# Interface mutations in a helical minibinder against a sulfurtransferase

This site on a sulfurtransferase from Pseudomonadota presents a mixed chemical problem: positively charged arginines, tyrosine rings and exposed backbone lie close together. A binder must cover the nonpolar surfaces while leaving the polar groups with partners or access to water.

Target sequence: MEKDATLEQLARDEEGFLLDPNDWHPGLMAPLAAECGLELTPERLTVIRFIRDYYERHHSVPEARILLRHLRDIWGEEKATRRYLYRLFPYGYGQQACKIAGMRKPRKLMLDV

Starting binder, 63 residues: NPDEKVKKAFEAEILALAEWLKKNGEGSKASDQQWQKFMIALLVFKKSYGKEEADKLVELIYQ

Predicted complex (target, then binder):
Amino acid sequence: MEKDATLEQLARDEEGFLLDPNDWHPGLMAPLAAECGLELTPERLTVIRFIRDYYERHHSVPEARILLRHLRDIWGEEKATRRYLYRLFPYGYGQQACKIAGMRKPRKLMLDV
Amino acid sequence: NPDEKVKKAFEAEILALAEWLKKNGEGSKASDQQWQKFMIALLVFKKSYGKEEADKLVELIYQ
């Protein structure tokens, strides 16, 4: 079992998304976040880990509505808003948080705003 | 300088949208559409003027 492969050793698309989400391990969060220009604050880590855990259970990326419900349960109403989510990921939940969580690039450009 | 004028107008547009979203940006389909516009505008700004300029604008929005 090959744990701890570096990001340079893994197959990625032109935008830097992993081609295989099963190649992901927690050690990839730091270099992926650096590529996004983001510091891995506790709040950003909470979102990234939720996406990863959700993917491992459901084999899909959670919709923002599902994420926001989770955030309401742990942080309360004030931090369970799209405004707060965009504060954490200014260029989009899909483009930043899902990438750091090791998701494949979504087929739709939409991504949940 | 015309280029600086265009940049400032674009910043003002983004800031106005950010202010609207602060007041109206939760819980409606109309607000979801405006969040998309905001994100796209920020990405275009970043492409046009670089990460450093875009980050300054983001910091101003969320102060």

All structures and binding effects below are computed estimates that await experimental confirmation.

Initially, the binder's loop residue E26 and helix 2 residues D32 and W35 meet the region around target R82. Further along helix 2, M39, L42, L43 and K46 gather around target Y91, while helix 3 reaches target R83, Y86, R87 and P90. Each variant is made from the baseline, the best design so far, and compared with it.

## 1. E26→D/Y62→I

Binder E26 rests against target T81 and R82 and hydrogen-bonds to the backbone of R82 and R83. Binder Y62, in helix 3, lies against target R83, Y86 and R87. Once both mutations are made, the binder is predicted to bind about as before, and the baseline stands.

D26 only grazes target R83, while I62 contacts target Y86 and bonds to R87 through its own backbone. New packing of binder F38 against target Y86, and of binder M39 and I40 against target L111, may offset the losses.

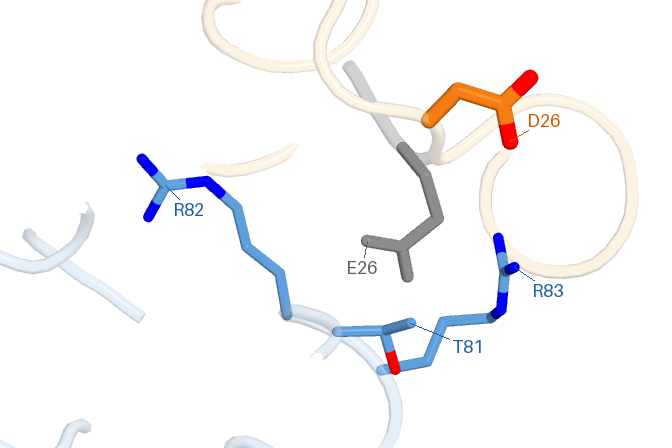
E26→D beside target T81, R82 and R83, with the old side chain gray, the new one orange and target residues blue. In every panel, a dashed line is a polar contact in that particular model; a bond that most other predictions lack is treated as absent in the text.

## 2. A54→D/D55→N

Both binder residues sit in helix 3, in marginal contact with target Y91. The computed consequence of A54→D/D55→N is that binding worsens greatly.

No reliable bound arrangement emerges. A larger, charged residue at position 54 may be poorly accommodated beside the tyrosine ring, but the two mutations are not separated.

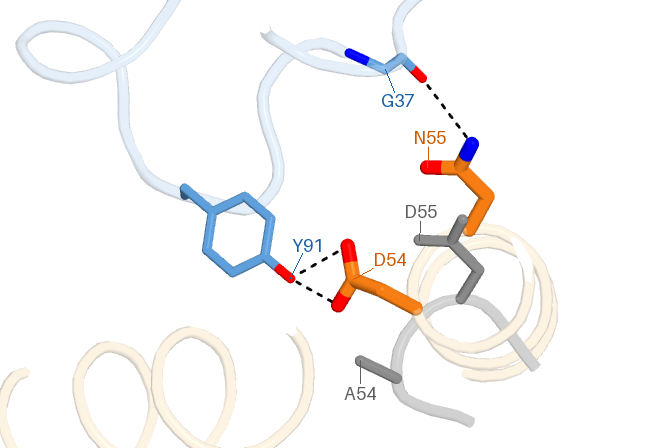
A54→D/D55→N with target G37 and Y91.

## 3. L43→N

Binder L43, in helix 2, makes nonpolar contact with target Y91. With L43→N in place, the target is predicted to be engaged better than by the baseline, and this variant becomes the new baseline.

N43 hydrogen-bonds to the backbone of target Y91. Binder A54 and D55 now bond to that tyrosine through their own backbones, and A54 also packs against it, although binder E26 loses its packing with target R82. The amide probably helps by satisfying an exposed loop backbone group, which leucine cannot do.

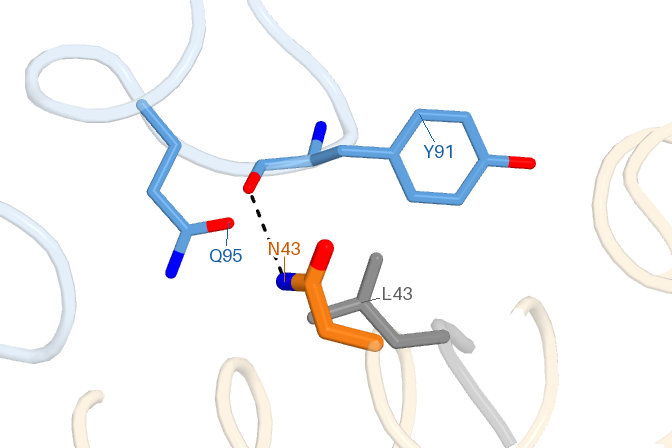
L43→N with target Y91 and Q95.

## 4. K51→Y/V58→A

In binder helix 3, K51 skims target C36, G37 and Y91, while V58 sits against target P90 and Y91. Variant K51→Y/V58→A is predicted to be strongly affinity-lowering.

The complex cannot be modelled with confidence. Trimming valine may remove support for the proline and tyrosine rings, or the added aromatic bulk may interfere.

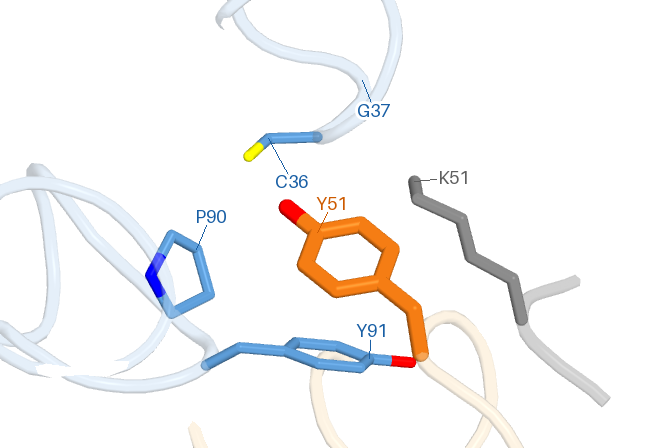
K51→Y with target C36, G37, P90 and Y91.

## 5. S31→A/F38→Y

Neither of these binder helix 2 residues touches the target consistently. For S31→A/F38→Y, we would expect stronger binding than the baseline's, and both mutations are carried forward alongside N43.

The new side chains also lack steady target contacts. Elsewhere, binder Q36 gains a hydrogen bond to the backbone of target M110, binder M39 meets target G92, and binder N43 bonds to target Q95. The benefit seems indirect, perhaps through a steadier or better seated helix 2. Alanine generally favors helices, but neither mutation can be credited alone.

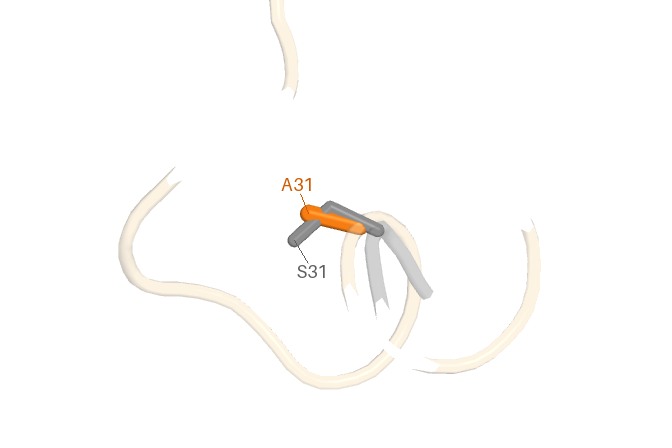
S31→A, with no target residue near enough to draw.

## 6. E26→A/Q33→P

Binder E26 contacts target T81 and R82 and bonds to the R82 and R83 backbone; binder Q33, in helix 2, has no regular target partner. Once these mutations are introduced, the binder is predicted to bind far more loosely.

Neither replacement holds a target contact, and binder Q36 loses its bond to target M110. Removal of the carboxylate and distortion of the helix by proline are both plausible causes.

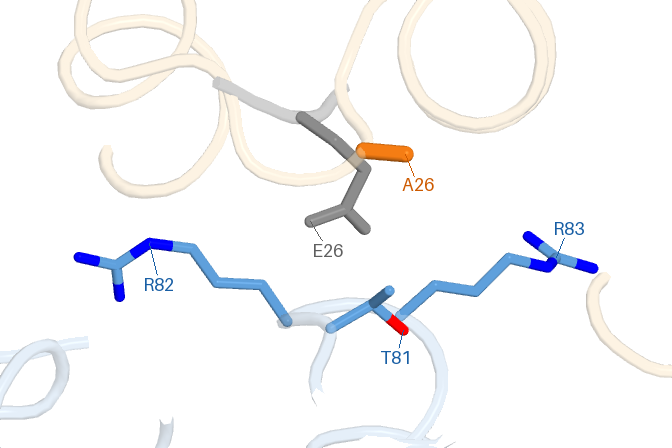
E26→A with target T81, R82 and R83.

## 7. D32→T/Q36→F

In helix 2, binder D32 forms a salt bridge with target R82. Binder Q36 bonds to the backbone of target M110 and L111 and packs against both and V113. The modelled consequence of D32→T/Q36→F is that binding worsens.

T32 touches target V113, F36 finds no lasting contact, and binder N43 and K46 lose their bonds to target Q95. The new packing apparently cannot replace the charge pairing and hydrogen bonds.

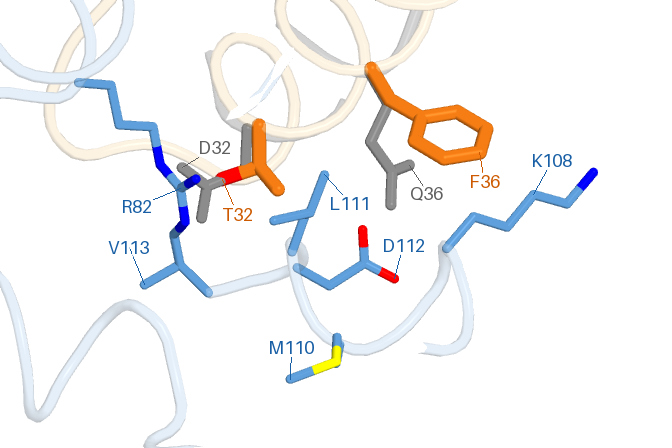
D32→T/Q36→F with target R82, K108 and M110 through V113.

## 8. Y62→W

Binder Y62, near the end of helix 3, lies across target R83, Y86 and R87. With Y62→W in place, modelled engagement is far poorer than the baseline's.

W62 touches the same residues, so the local contacts do not explain the drop. Binder K22 gains a bond to target R83, but binder Q36 loses its bond to target M110 and binder M39 leaves target G92. The larger ring may shift how the binder sits.

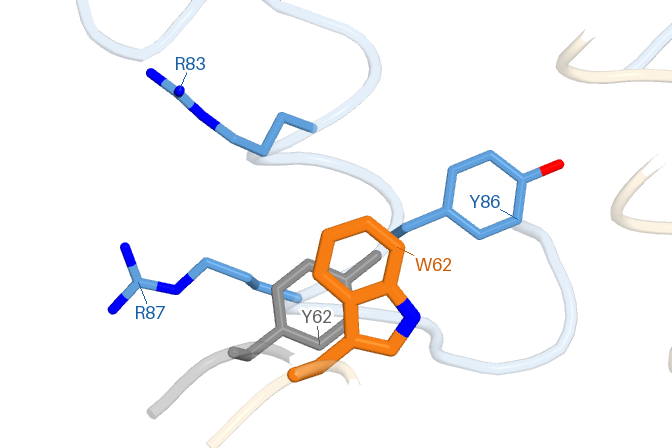
Y62→W with target R83, Y86 and R87.

## 9. E26→F

From its loop, binder E26 reaches target T81 and the backbone of R82 and R83. Variant E26→F is computed to be sharply affinity-lowering.

F26 retains only packing against target T81. A phenyl ring cannot reproduce the carboxylate's hydrogen bonds or complement the nearby arginines, which probably accounts for the loss.

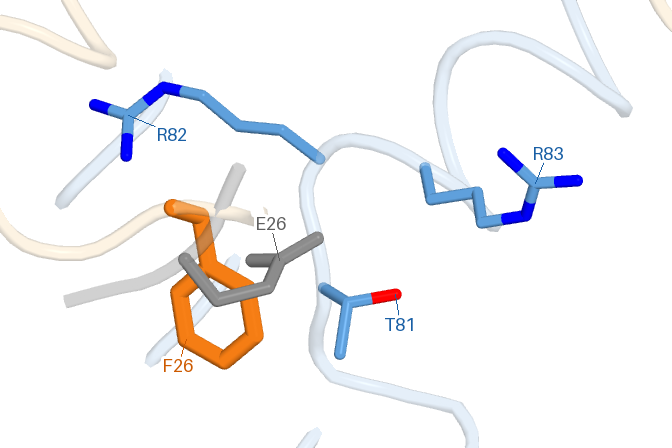
E26→F with target T81, R82 and R83.

## 10. E11→A

Binder E11 lies in helix 1 and has no persistent target contact. For E11→A, we would expect weaker binding than the baseline's.

A11 has no such contact either, yet binder Q36 loses its bond to target M110, and binder M39 and I40 lose packing with target G92 and M110, respectively. An effect on the binder's own fold is possible, but no direct contact explains the result.

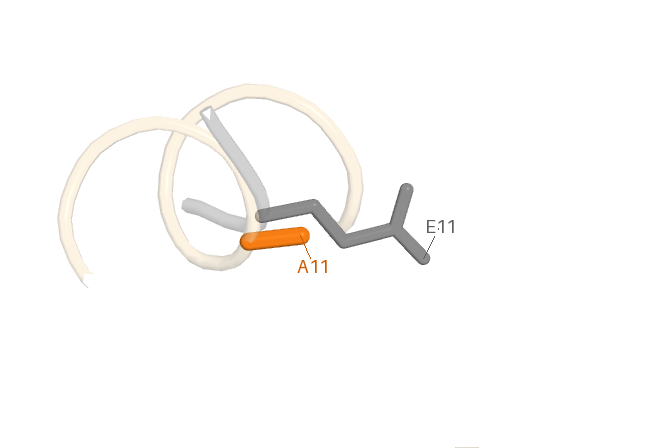
E11→A, with no target residue within drawing range.

## 11. S48→L

Binder S48, in helix 2, makes no sustained contact with the target. Once S48→L is introduced, the binder is predicted to bind much as before, and the baseline keeps its serine.

L48 also stays out of the interface, which may explain the tolerance. Binder Q36 loses its bonds to target M110 and L111 here, so their loss need not weaken predicted binding.

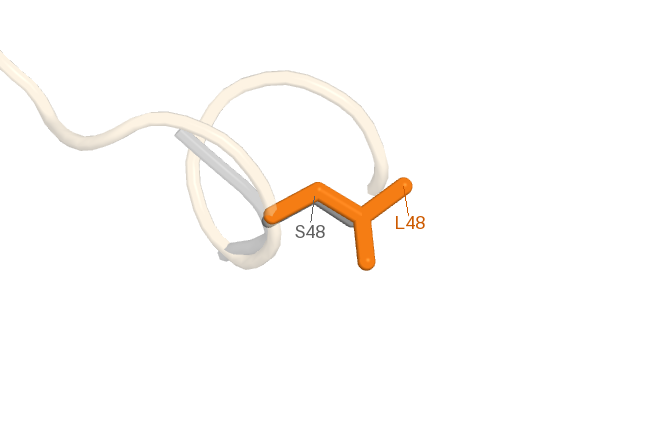
S48→L, with no target residue close enough to show.

## 12. E26→A

Binder E26, which bonds to the backbone of target R82 and R83, now becomes alanine without the accompanying proline. The computed consequence is that binding worsens greatly.

A26 has no stable target contact, and the bonds from binder N43 and K46 to target Q95 also disappear. Removing this glutamate is therefore sufficient for a large predicted loss, perhaps because it helps position the wider interface.

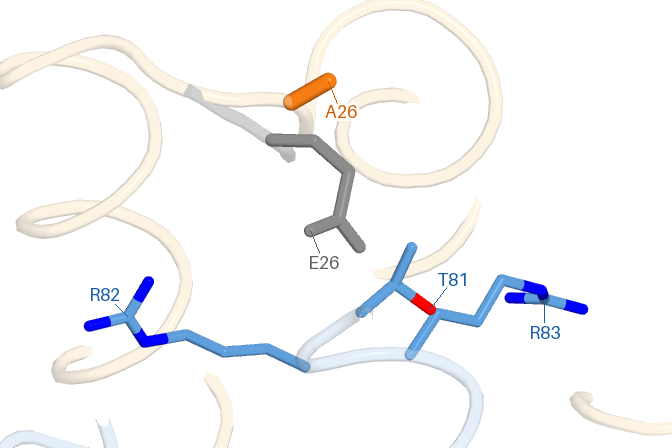
The single mutation E26→A with target T81, R82 and R83.

## 13. E26→N

This mutation puts a shorter, neutral amide where binder E26 meets target T81 through R83. With E26→N in place, the target is predicted to be engaged far less well than by the baseline.

N26 keeps no consistent contact, and the backbone of binder I61 loses its bond to target R83. Similarly sized aspartate is tolerated in variant 1, suggesting that negative charge matters, although Y62→I complicates that comparison.

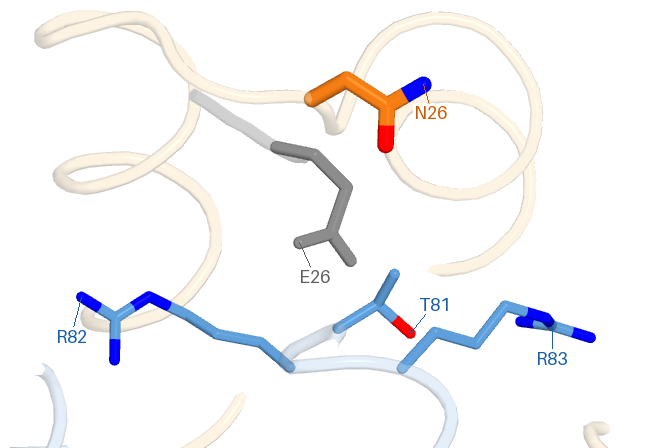
E26→N with target T81, R82 and R83.

## 14. K46→I

Binder K46, in helix 2, lies against target Y91 and hydrogen-bonds to Q95. Variant K46→I is predicted to be severely affinity-lowering.

The binder has no dependable placement on the target. Lysine offers a flexible hydrocarbon stem for the ring and a polar tip for the amide, and short, branched isoleucine probably cannot fill both roles.

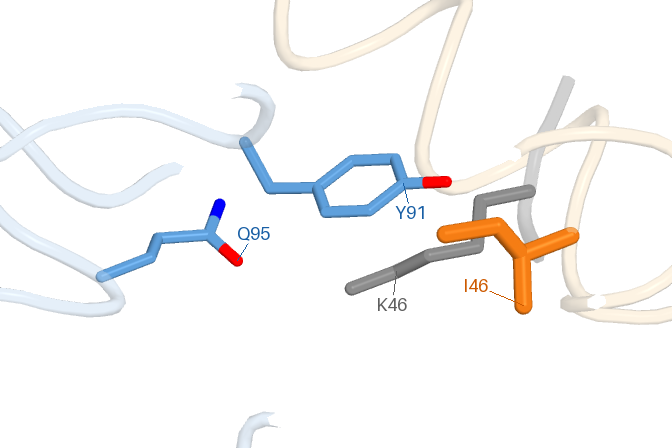
K46→I with target Y91 and Q95.

## 15. E26→Q/N43→R

Binder E26 bonds to the backbone of target R82 and R83, while binder N43 bonds to target Q95 and the Y91 backbone. For E26→Q/N43→R, we would expect far weaker binding than the baseline's.

The bound geometry is too uncertain to assign contacts. Glutamine removes a negative charge beside the arginines, and the new arginine may crowd the loop at target Y91; either could contribute.

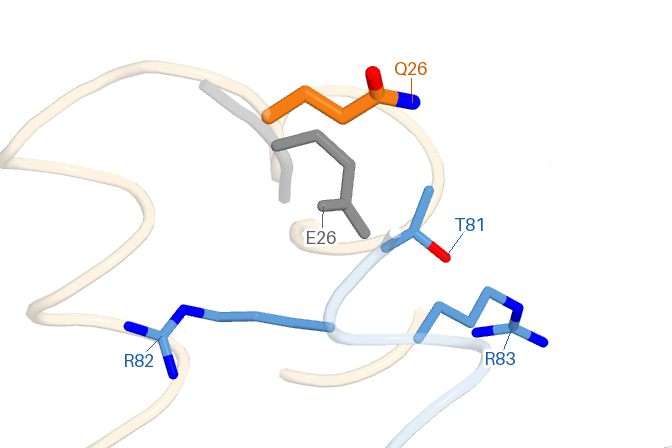
E26→Q, overlaid on the baseline's pose, with target T81, R82 and R83.

## 16. D32→W/Q36→F

Binder D32 pairs with target R82, and binder Q36 bonds to the backbone of target M110 and L111. Once both become aromatic, the binder is predicted to bind more loosely.

W32 bonds to the backbone of target V113 and F36 rests on target M110, but the salt bridge and the bond from binder K46 to target Q95 are lost. As in variant 7, the original polar pair seems better suited, though neither position is tested alone.

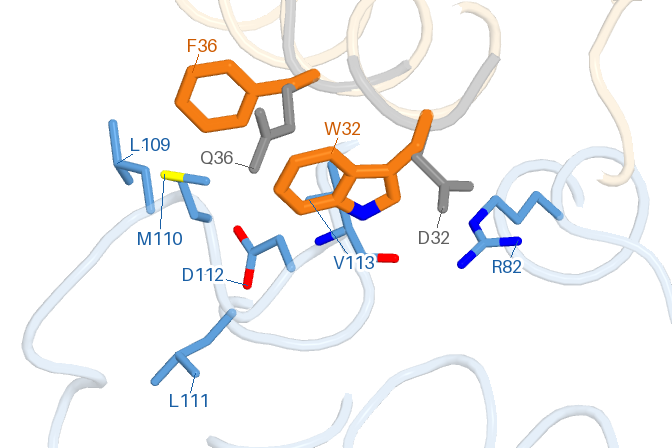
D32→W/Q36→F with target R82 and L109 through V113.

## The resulting design and what the target favors

The best design is variant 5, carrying S31→A/F38→Y/L43→N. It is predicted to bind far better than the starting binder, with a confidently modelled interface.

Final sequence: NPDEKVKKAFEAEILALAEWLKKNGEGSKAADQQWQKYMIALNVFKKSYGKEEADKLVELIYQ

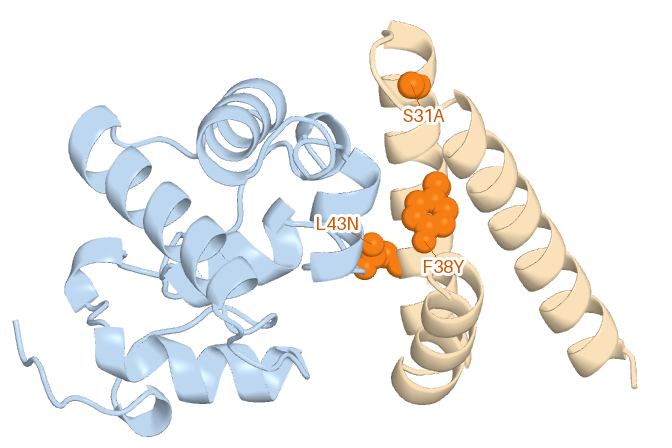
The final complex, with the target pale blue, the binder pale orange and the side chains changed by S31→A/F38→Y/L43→N as orange spheres.

Near target R82 and R83, the predictions favor an acidic residue at binder position 26, with glutamate reaching the backbone. They also favor keeping binder D32 and Q36 together, the first for target R82 and the second for the backbone of target M110 and L111. Binder W35, M39 and Y62 supply packing around target Y86.

Around target Y91 and Q95, the favored binder has a compact amide at position 43 and a long, polar-tipped lysine at 46, with L42, A54 and V58 providing nonpolar contact and D55 hydrogen bonding. The A31/Y38 pair appears to help indirectly.

The predictions argue against neutral residues at binder position 26, tryptophan at 62, isoleucine at 46, and the paired changes tested at 54/55 and 51/58. They also disfavor alanine at 11, even though that position lies outside the interface.